User: The target is a stress-response A/B barrel domain-containing protein from Trichoderma.

Target sequence: MSITHLILVAFKPEAEAEAVRKVCSGVLALKDNCLTADTKTPYIKSITGGINSSPEGFTNGYTYAFVVEFNSTEDRDYYVKQDTAHRSLVDGALPYIQQLCIVDYTPGVF

Starting nanobody, numbered sequentially along the chain: QVKLQESGGGLVQPGESLTLSCAVSVRSFSEYQLGWYRQAPGKQREMVASISASRKTIYLDSVKGRFTVSRDNTKNTVKLQMNSLKPEDTAIYYCNAASLEGQIFRNYWGQGTQVTVSS

All structures and changes in binding here are predictions, not measurements.

Give a verdict on F105→Y in the binder: is predicted binding tighter, looser, or the same?

Model: Looser. F105, in the CDR3 loop, rests against target L94, I97, Q98, Q99 and L100. Tyrosine adds a hydrogen bond to the I97 backbone but gives up Q98. Elsewhere, binder E31 gains a salt bridge to target R87, while binder N96 and A98 lose target K12 and L94, respectively. Accommodating a hydroxyl on this largely nonpolar patch may disturb its neighbours. The starting design remains the running best.

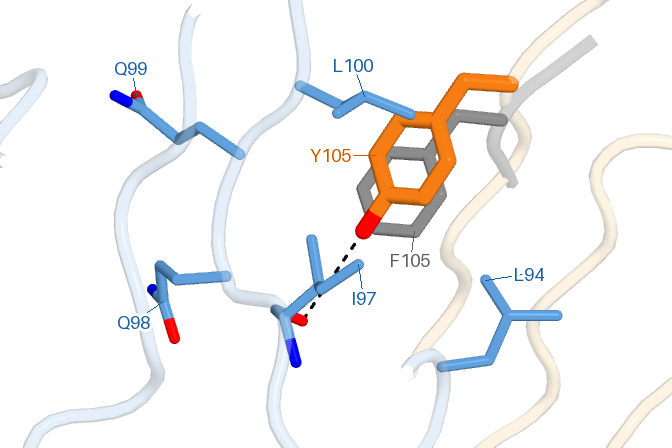
F105→Y, with the old side chain gray, the new one orange, and target L94, I97, Q98, Q99 and L100 blue. These views use one predicted model apiece and draw its polar contacts as dashes; a bond that most other predictions lack is treated as absent in the text.

User: What does Q33→D/N96→S/S99→Q do to predicted affinity?

Model: It reduces it sharply. In the running best, CDR1's Q33 lies against target L94 and P95, while in CDR3, N96 hydrogen-bonds to target K12 and S99 grazes target L94. The variant cannot be placed reliably, so its contacts are unknown and no single swap can be blamed.

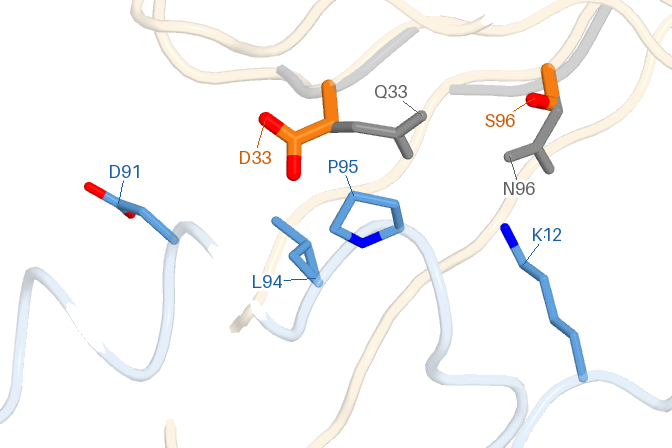
Q33→D and N96→S, overlaid on the earlier pose, near target K12, D91, L94 and P95.

User: Suppose Q103→M/F105→S were present. Would this be a poorer binder?

Model: Yes, a far poorer one is predicted. CDR3's Q103 normally touches target V80, and binder F105 covers the patch around target L94. No dependable binding arrangement emerges for the variant. Trading a large ring for small, polar serine is a plausible cause, though the swaps are not separated.

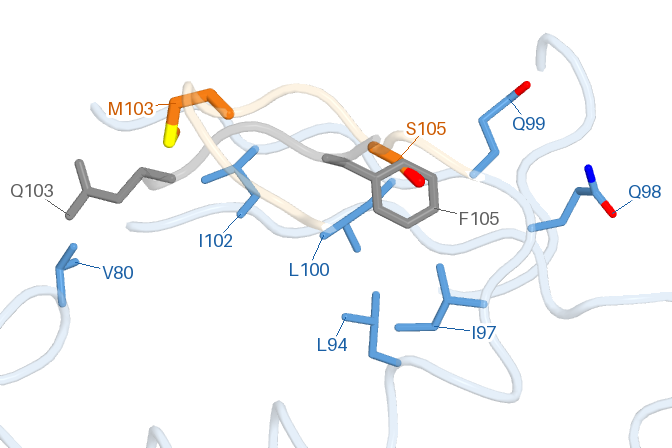
Q103→M/F105→S beside target V80, L94, I97, L100 and I102.

User: Is the N107→D variant expected to bind worse?

Model: No, about equally. N107 in CDR3 only brushes target I97 and Q98. Aspartate forms a salt bridge with target K12, but binder Y37 and N96 lose their hydrogen bonds to that lysine, so gain and loss may cancel. The swap is not kept.

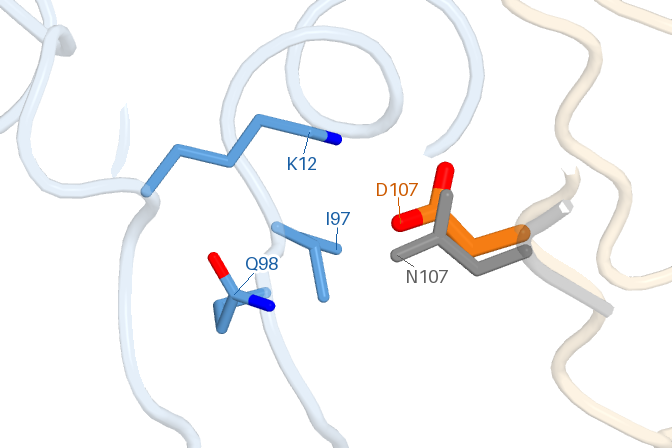
N107→D with target K12, I97 and Q98.

User: Does S50→R/A98→V make the binder stick better?

Model: No, it makes predicted binding much worse. Arginine at CDR2 position 50 meets target P95 more fully than serine does, and valine at CDR3 position 98 keeps alanine's contact with target L94. However, binder Q33 loses P95, and framework Y37 stops packing against target K12 and E14. The added bulk may push neighbouring residues off the target.

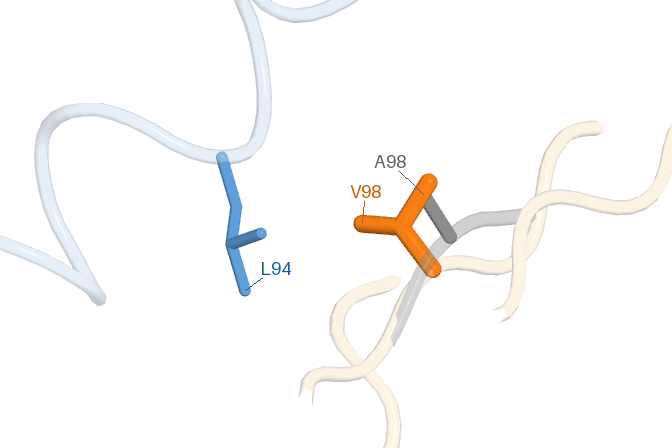
A98→V next to target L94.

User: Does the Q33→E variant retain less affinity than the running best?

Model: No, it is predicted to hold more. Glutamate lies against target L94 and P95 just as glutamine does, and the differences appear in CDR3. Target R87 gains a hydrogen bond with the binder's L100 backbone and a salt bridge with binder E101. Binder Q103 reaches target I102, although binder A98 and L100 leave target L94. The benefit may therefore be indirect, through how the loop settles. This becomes the running best.

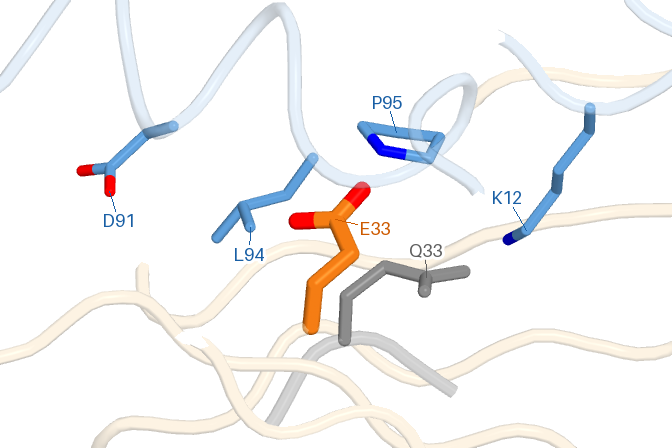
Q33→E among target K12, D91, L94 and P95.

User: Your verdict on S52→T: tighter, looser, or the same?

Model: Looser, by prediction. S52 in CDR2 has no lasting contact with the target, and threonine merely skims target D91. The contacts do not explain the loss, and serine stays.

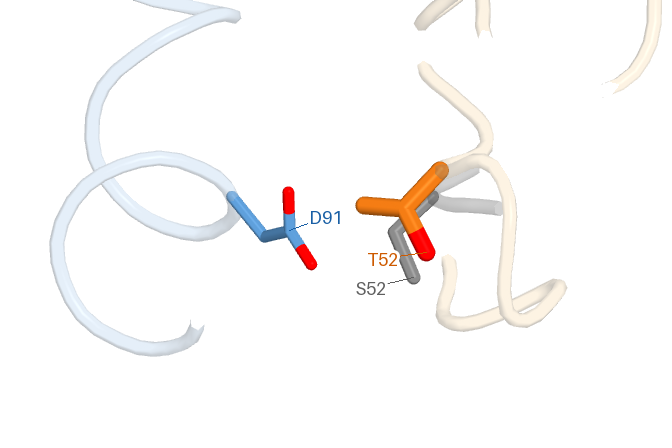
S52→T near target D91.

User: What happens to affinity with I58→D/Q103→E?

Model: Predicted affinity falls steeply. CDR2's I58 lightly touches target P95 and Y96, whereas aspartate hydrogen-bonds to Y96. Glutamate at binder position 103 keeps the contacts with target V80 and I102. Yet the hydrogen bond and salt bridge to target R87 vanish, along with binder Y37's packing against target K12. Placing charges beside nonpolar surfaces may cost more than a new hydrogen bond repays.

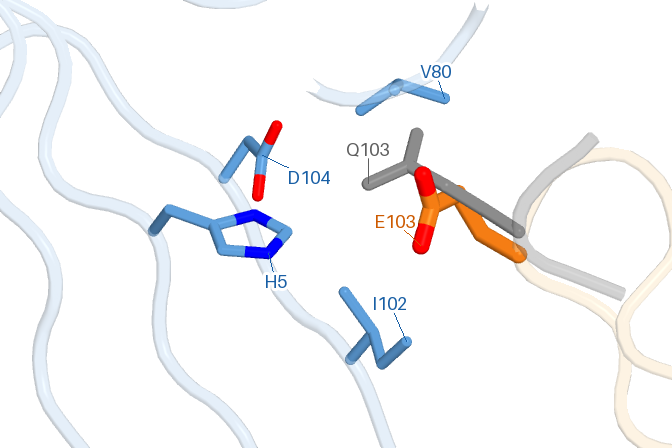
Q103→E with target H5, V80, I102 and D104.

User: With E33→T/N107→L present, would the binder be poorer?

Model: No, it is predicted to be better. Threonine keeps glutamate's contacts with target L94 and P95, without the charge. Leucine trades asparagine's hydrogen bond to the target Q98 backbone for packing against target K12 and Q98, while binder N96 loses its bond to K12. Less polar side chains may suit these surfaces, but either swap could be responsible. Both enter the running best.

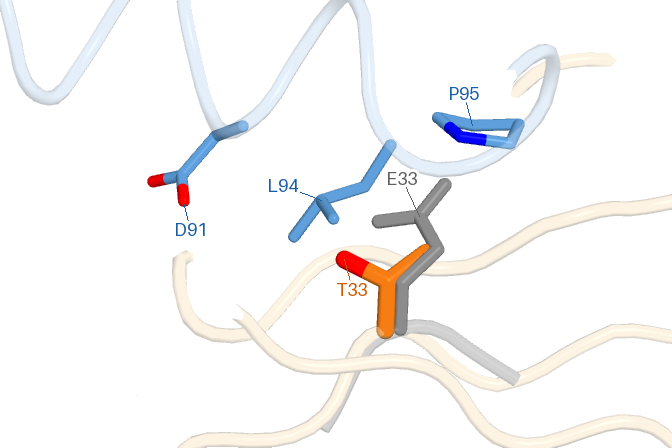
E33→T beside target D91, L94 and P95.

User: Is the Q103→Y variant going to bind worse?

Model: No, about equally in the prediction. Glutamine and tyrosine both lean on target V80, and the larger ring finds no additional partner. The running best keeps Q103.

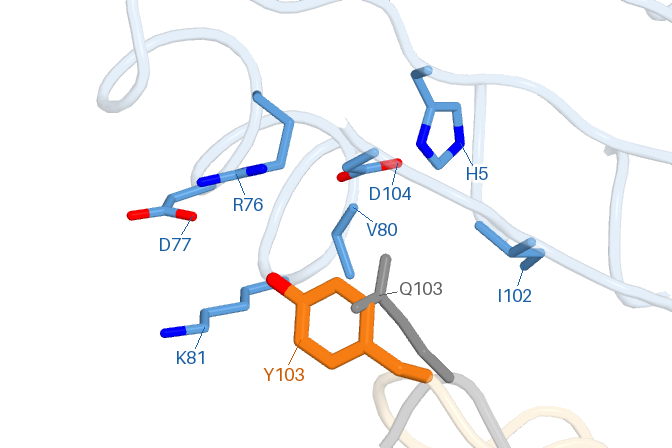
Q103→Y near target V80, K81, I102 and D104.

User: Does S52→Y/L100→I help the binder stick?

Model: No, it worsens predicted binding. Tyrosine reaches target D91, G92 and P95, where serine has no steady partner. In CDR3, leucine touches target V90, L100 and I102, while isoleucine touches V90 and L94. Branching nearer the backbone may draw this side chain away from the target's strand, though the tyrosine could also be at fault.

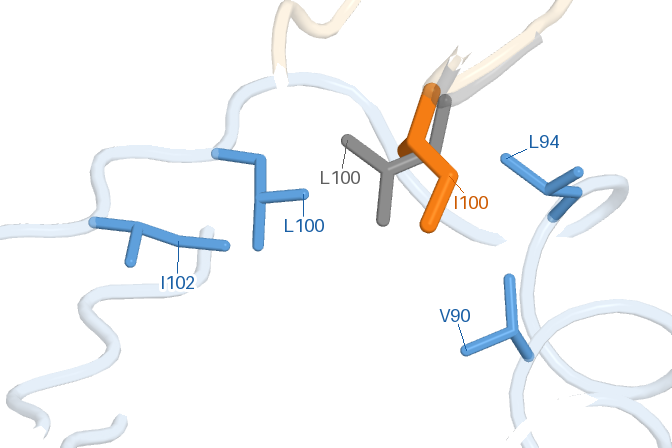
Binder L100→I with target V90, L94, L100 and I102.

User: Does the S50→V/F105→V design retain less affinity than the running best?

Model: Yes, far less is predicted. Binder position 50 touches target P95 either way, but valine at 105 keeps only target L100 from the ring's broad footprint. Binder Y37 and W109 lose packing against target K12, and binder Q103 leaves target V80, although binder M47 and A98 pick up target P95 and L94. Valine is probably too small to stand in for the ring, but that swap is not isolated.

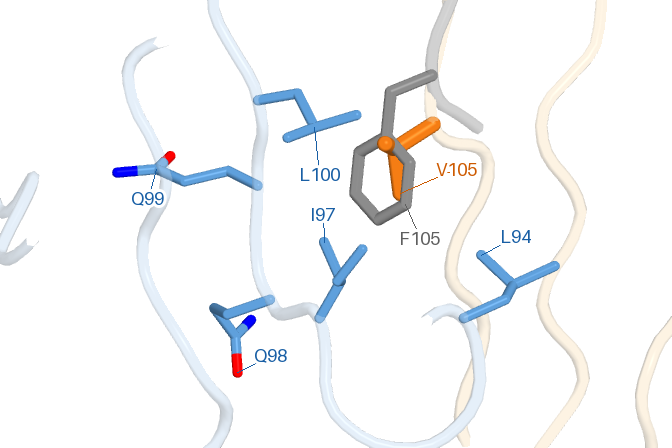
F105→V against target L94, I97, Q98, Q99 and L100.

User: Give a verdict on E31→M/N96→M/G102→D: tighter, looser, or the same?

Model: Tighter, as modelled. CDR1 position 31 has no stable target contact before or after. In CDR3, position 96 shifts from grazing target K12 to grazing P95, and aspartate at 102 just reaches target K81, which glycine does not. Binder A98 gains target L94, while binder Y37 loses its hydrogen bond to K12 and its contact with target E14. These changes do not clearly explain the gain or single out a swap. All three join the running best.

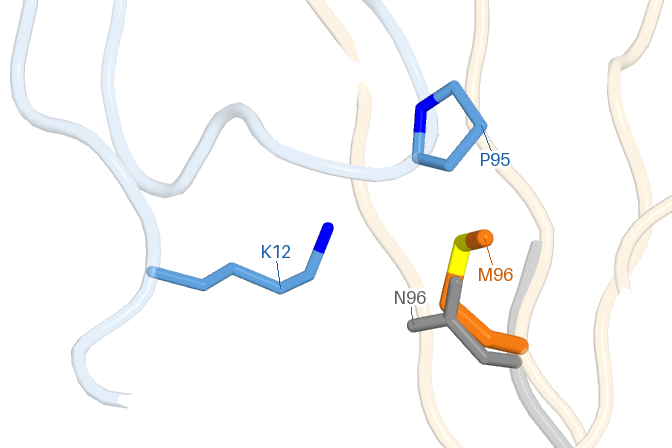
N96→M with target K12 and P95.

User: What does F105→I/L107→Q do to affinity?

Model: It reduces predicted affinity. Isoleucine holds target L94 and L100 but loses the ring's contacts with I97, Q98 and Q99. Glutamine replaces leucine's packing against target K12 and Q98 with a hydrogen bond to the I97 backbone. Binder T33 also bonds to the target D91 backbone, while framework R45 stops packing against target E14. The new hydrogen bonds apparently fail to make up for the lost packing.

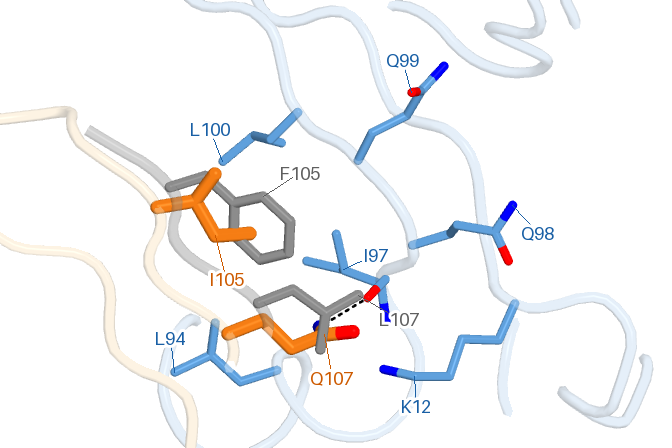
F105→I/L107→Q beside target K12, L94, I97, Q98 and L100.

User: Suppose the design carries S52→D/L100→S. Is it a poorer binder?

Model: Yes, a much poorer one in the prediction. In the running best, S52 brushes target D91, while binder L100 nestles against target V90, L100 and I102 and bonds through its backbone to target R87. The variant's position on the target is uncertain. Losing leucine's nonpolar bulk and putting a negative charge near D91 could each contribute.

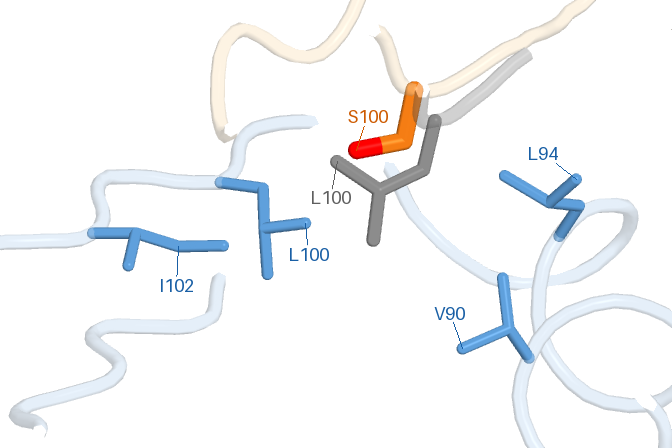
Binder L100→S, overlaid on the earlier pose, with target V90, L94, L100 and I102.

User: Will the M96→R variant bind the target worse?

Model: Yes, it is expected to. Methionine only skims target P95, whereas arginine presses against it and hydrogen-bonds to the backbones of target L94 and I97. But framework Q44 loses its bond to the target P13 backbone, and framework R45 loses both its salt bridge and its packing with target E14. Fitting the long, charged side chain seems to cost the framework its grip on that target loop.

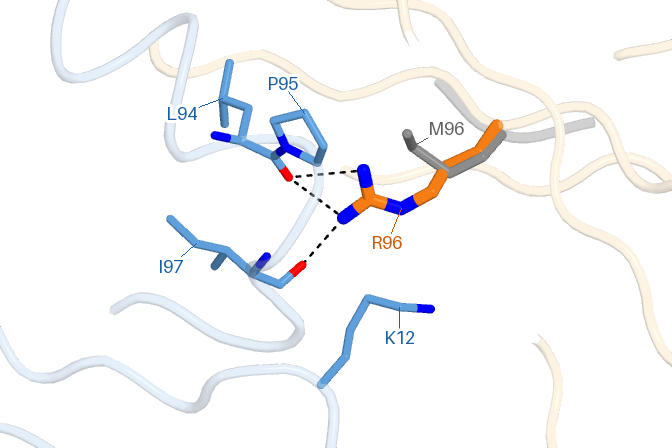
M96→R among target K12, L94, P95 and I97.

User: Does I58→V/S99→T make the binder stick better?

Model: No, predicted binding stays roughly where it is. The shorter valine has only a faint version of isoleucine's contact with target Y96, and threonine grazes target L94 as serine does. Binder T33 gains a hydrogen bond to the target D91 backbone while binder E101 loses its salt bridge to target R87, perhaps an even trade. Neither swap is kept.

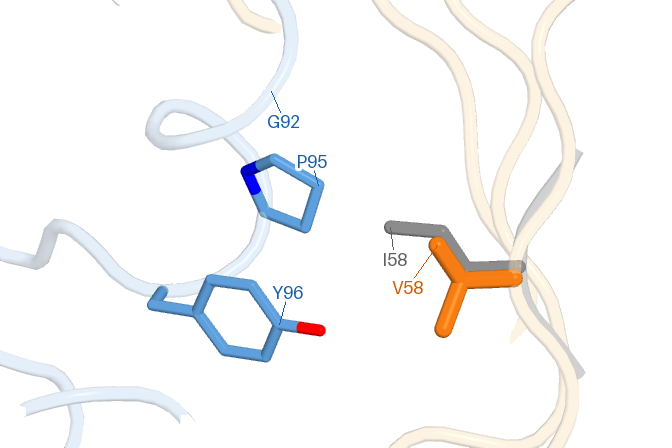
I58→V near target G92, P95 and Y96.

User: Does the M96→I variant retain less affinity than the running best?

Model: Yes, its computed affinity is far lower. Methionine's light touch on target P95 disappears, and isoleucine finds no steady partner. Binder Q103 also loses a hydrogen bond to target D104, and binder L107 comes off target Q98. So large an effect from so marginal a contact suggests that position 96 helps set the shape of CDR3, which a side chain branched near the backbone may distort.

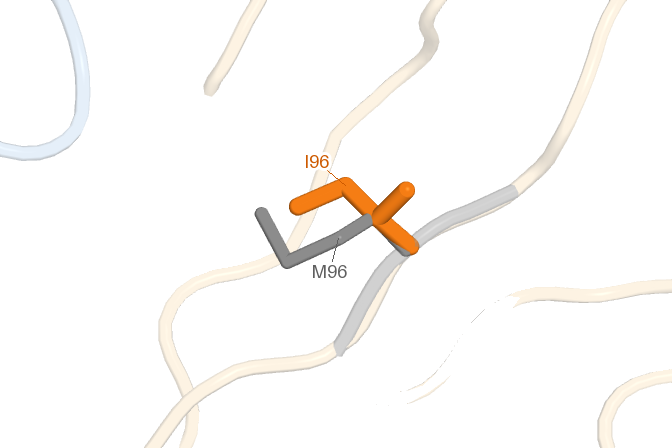
M96→I, with the old binder overlaid on the new pose and no target residue near enough to draw.

User: And the verdict on T33→F/L100→R/F105→S: tighter, looser, or the same?

Model: Much looser, by prediction. In the running best, T33 sits against target L94 and P95, binder L100 against target V90, L100 and I102, and binder F105 across the adjoining patch. The variant has no trustworthy bound arrangement. Added bulk at 33, a charge at 100 and a missing ring at 105 could each disrupt this mostly nonpolar fit.

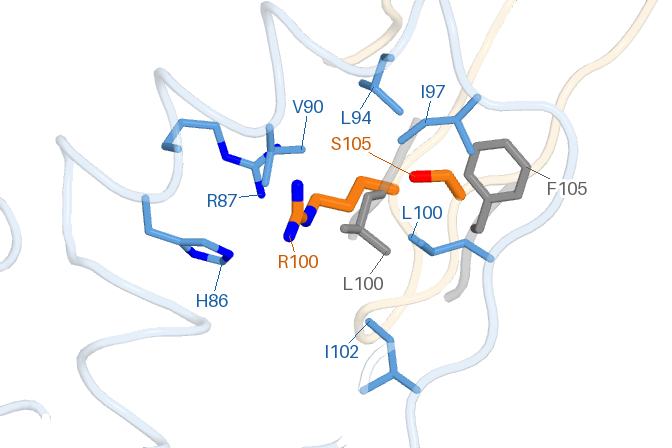
Binder L100→R and F105→S, overlaid on the earlier pose, near target R87, V90, L94, I97, L100 and I102.

User: Which design comes out best overall?

Model: The one carrying E31→M/Q33→T/N96→M/G102→D/N107→L relative to the start. It is predicted to bind far better than the starting nanobody, and its interface is modelled with confidence.

Its sequence is: QVKLQESGGGLVQPGESLTLSCAVSVRSFSMYTLGWYRQAPGKQREMVASISASRKTIYLDSVKGRFTVSRDNTKNTVKLQMNSLKPEDTAIYYCMAASLEDQIFRLYWGQGTQVTVSS

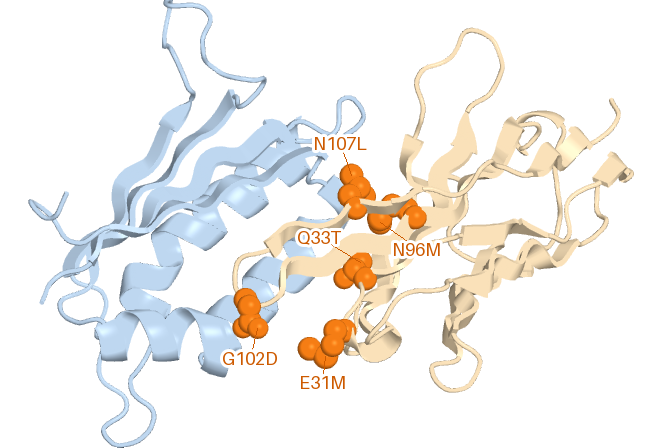
The whole final complex, with the target pale blue, the binder pale orange, and side chains that differ from the start as orange spheres.

User: What does this target want from a binder?

Model: The predictions favor nonpolar CDR3 side chains covering the surface formed by target V90, L94, I97, L100 and I102. Phenylalanine at binder position 105 has the clearest support, since even tyrosine does worse. Leucine at binder position 100 also looks important, although its replacements always come with other swaps.

Around that core, the best design places binder T33 against target L94 and P95, and binder L107 against target K12 and Q98. This small, neutral side chain and larger, nonpolar one are favored as a pair. At binder position 96, flexible, uncharged methionine beats both arginine and isoleucine despite hardly touching the target. Binder position 103 is more tolerant, accepting glutamine or tyrosine beside target V80.

Polar contacts complete the interface: binder E101 pairs with target R87, binder Q103 with target D104, and framework Q44 and R45 with the target loop at P13 and E14. The framework's aromatic Y37 and W109 rest against target K12, and binder M47 and I58 against target Y96.

The predictions disfavor designs that shrink binder F105, make binder L100 polar or charged, enlarge binder positions 50 and 98 together, or put acids at both 58 and 103. No design that replaces binder S52 improves, either. They also give little reward for a new hydrogen bond or salt bridge that comes at the expense of existing contacts.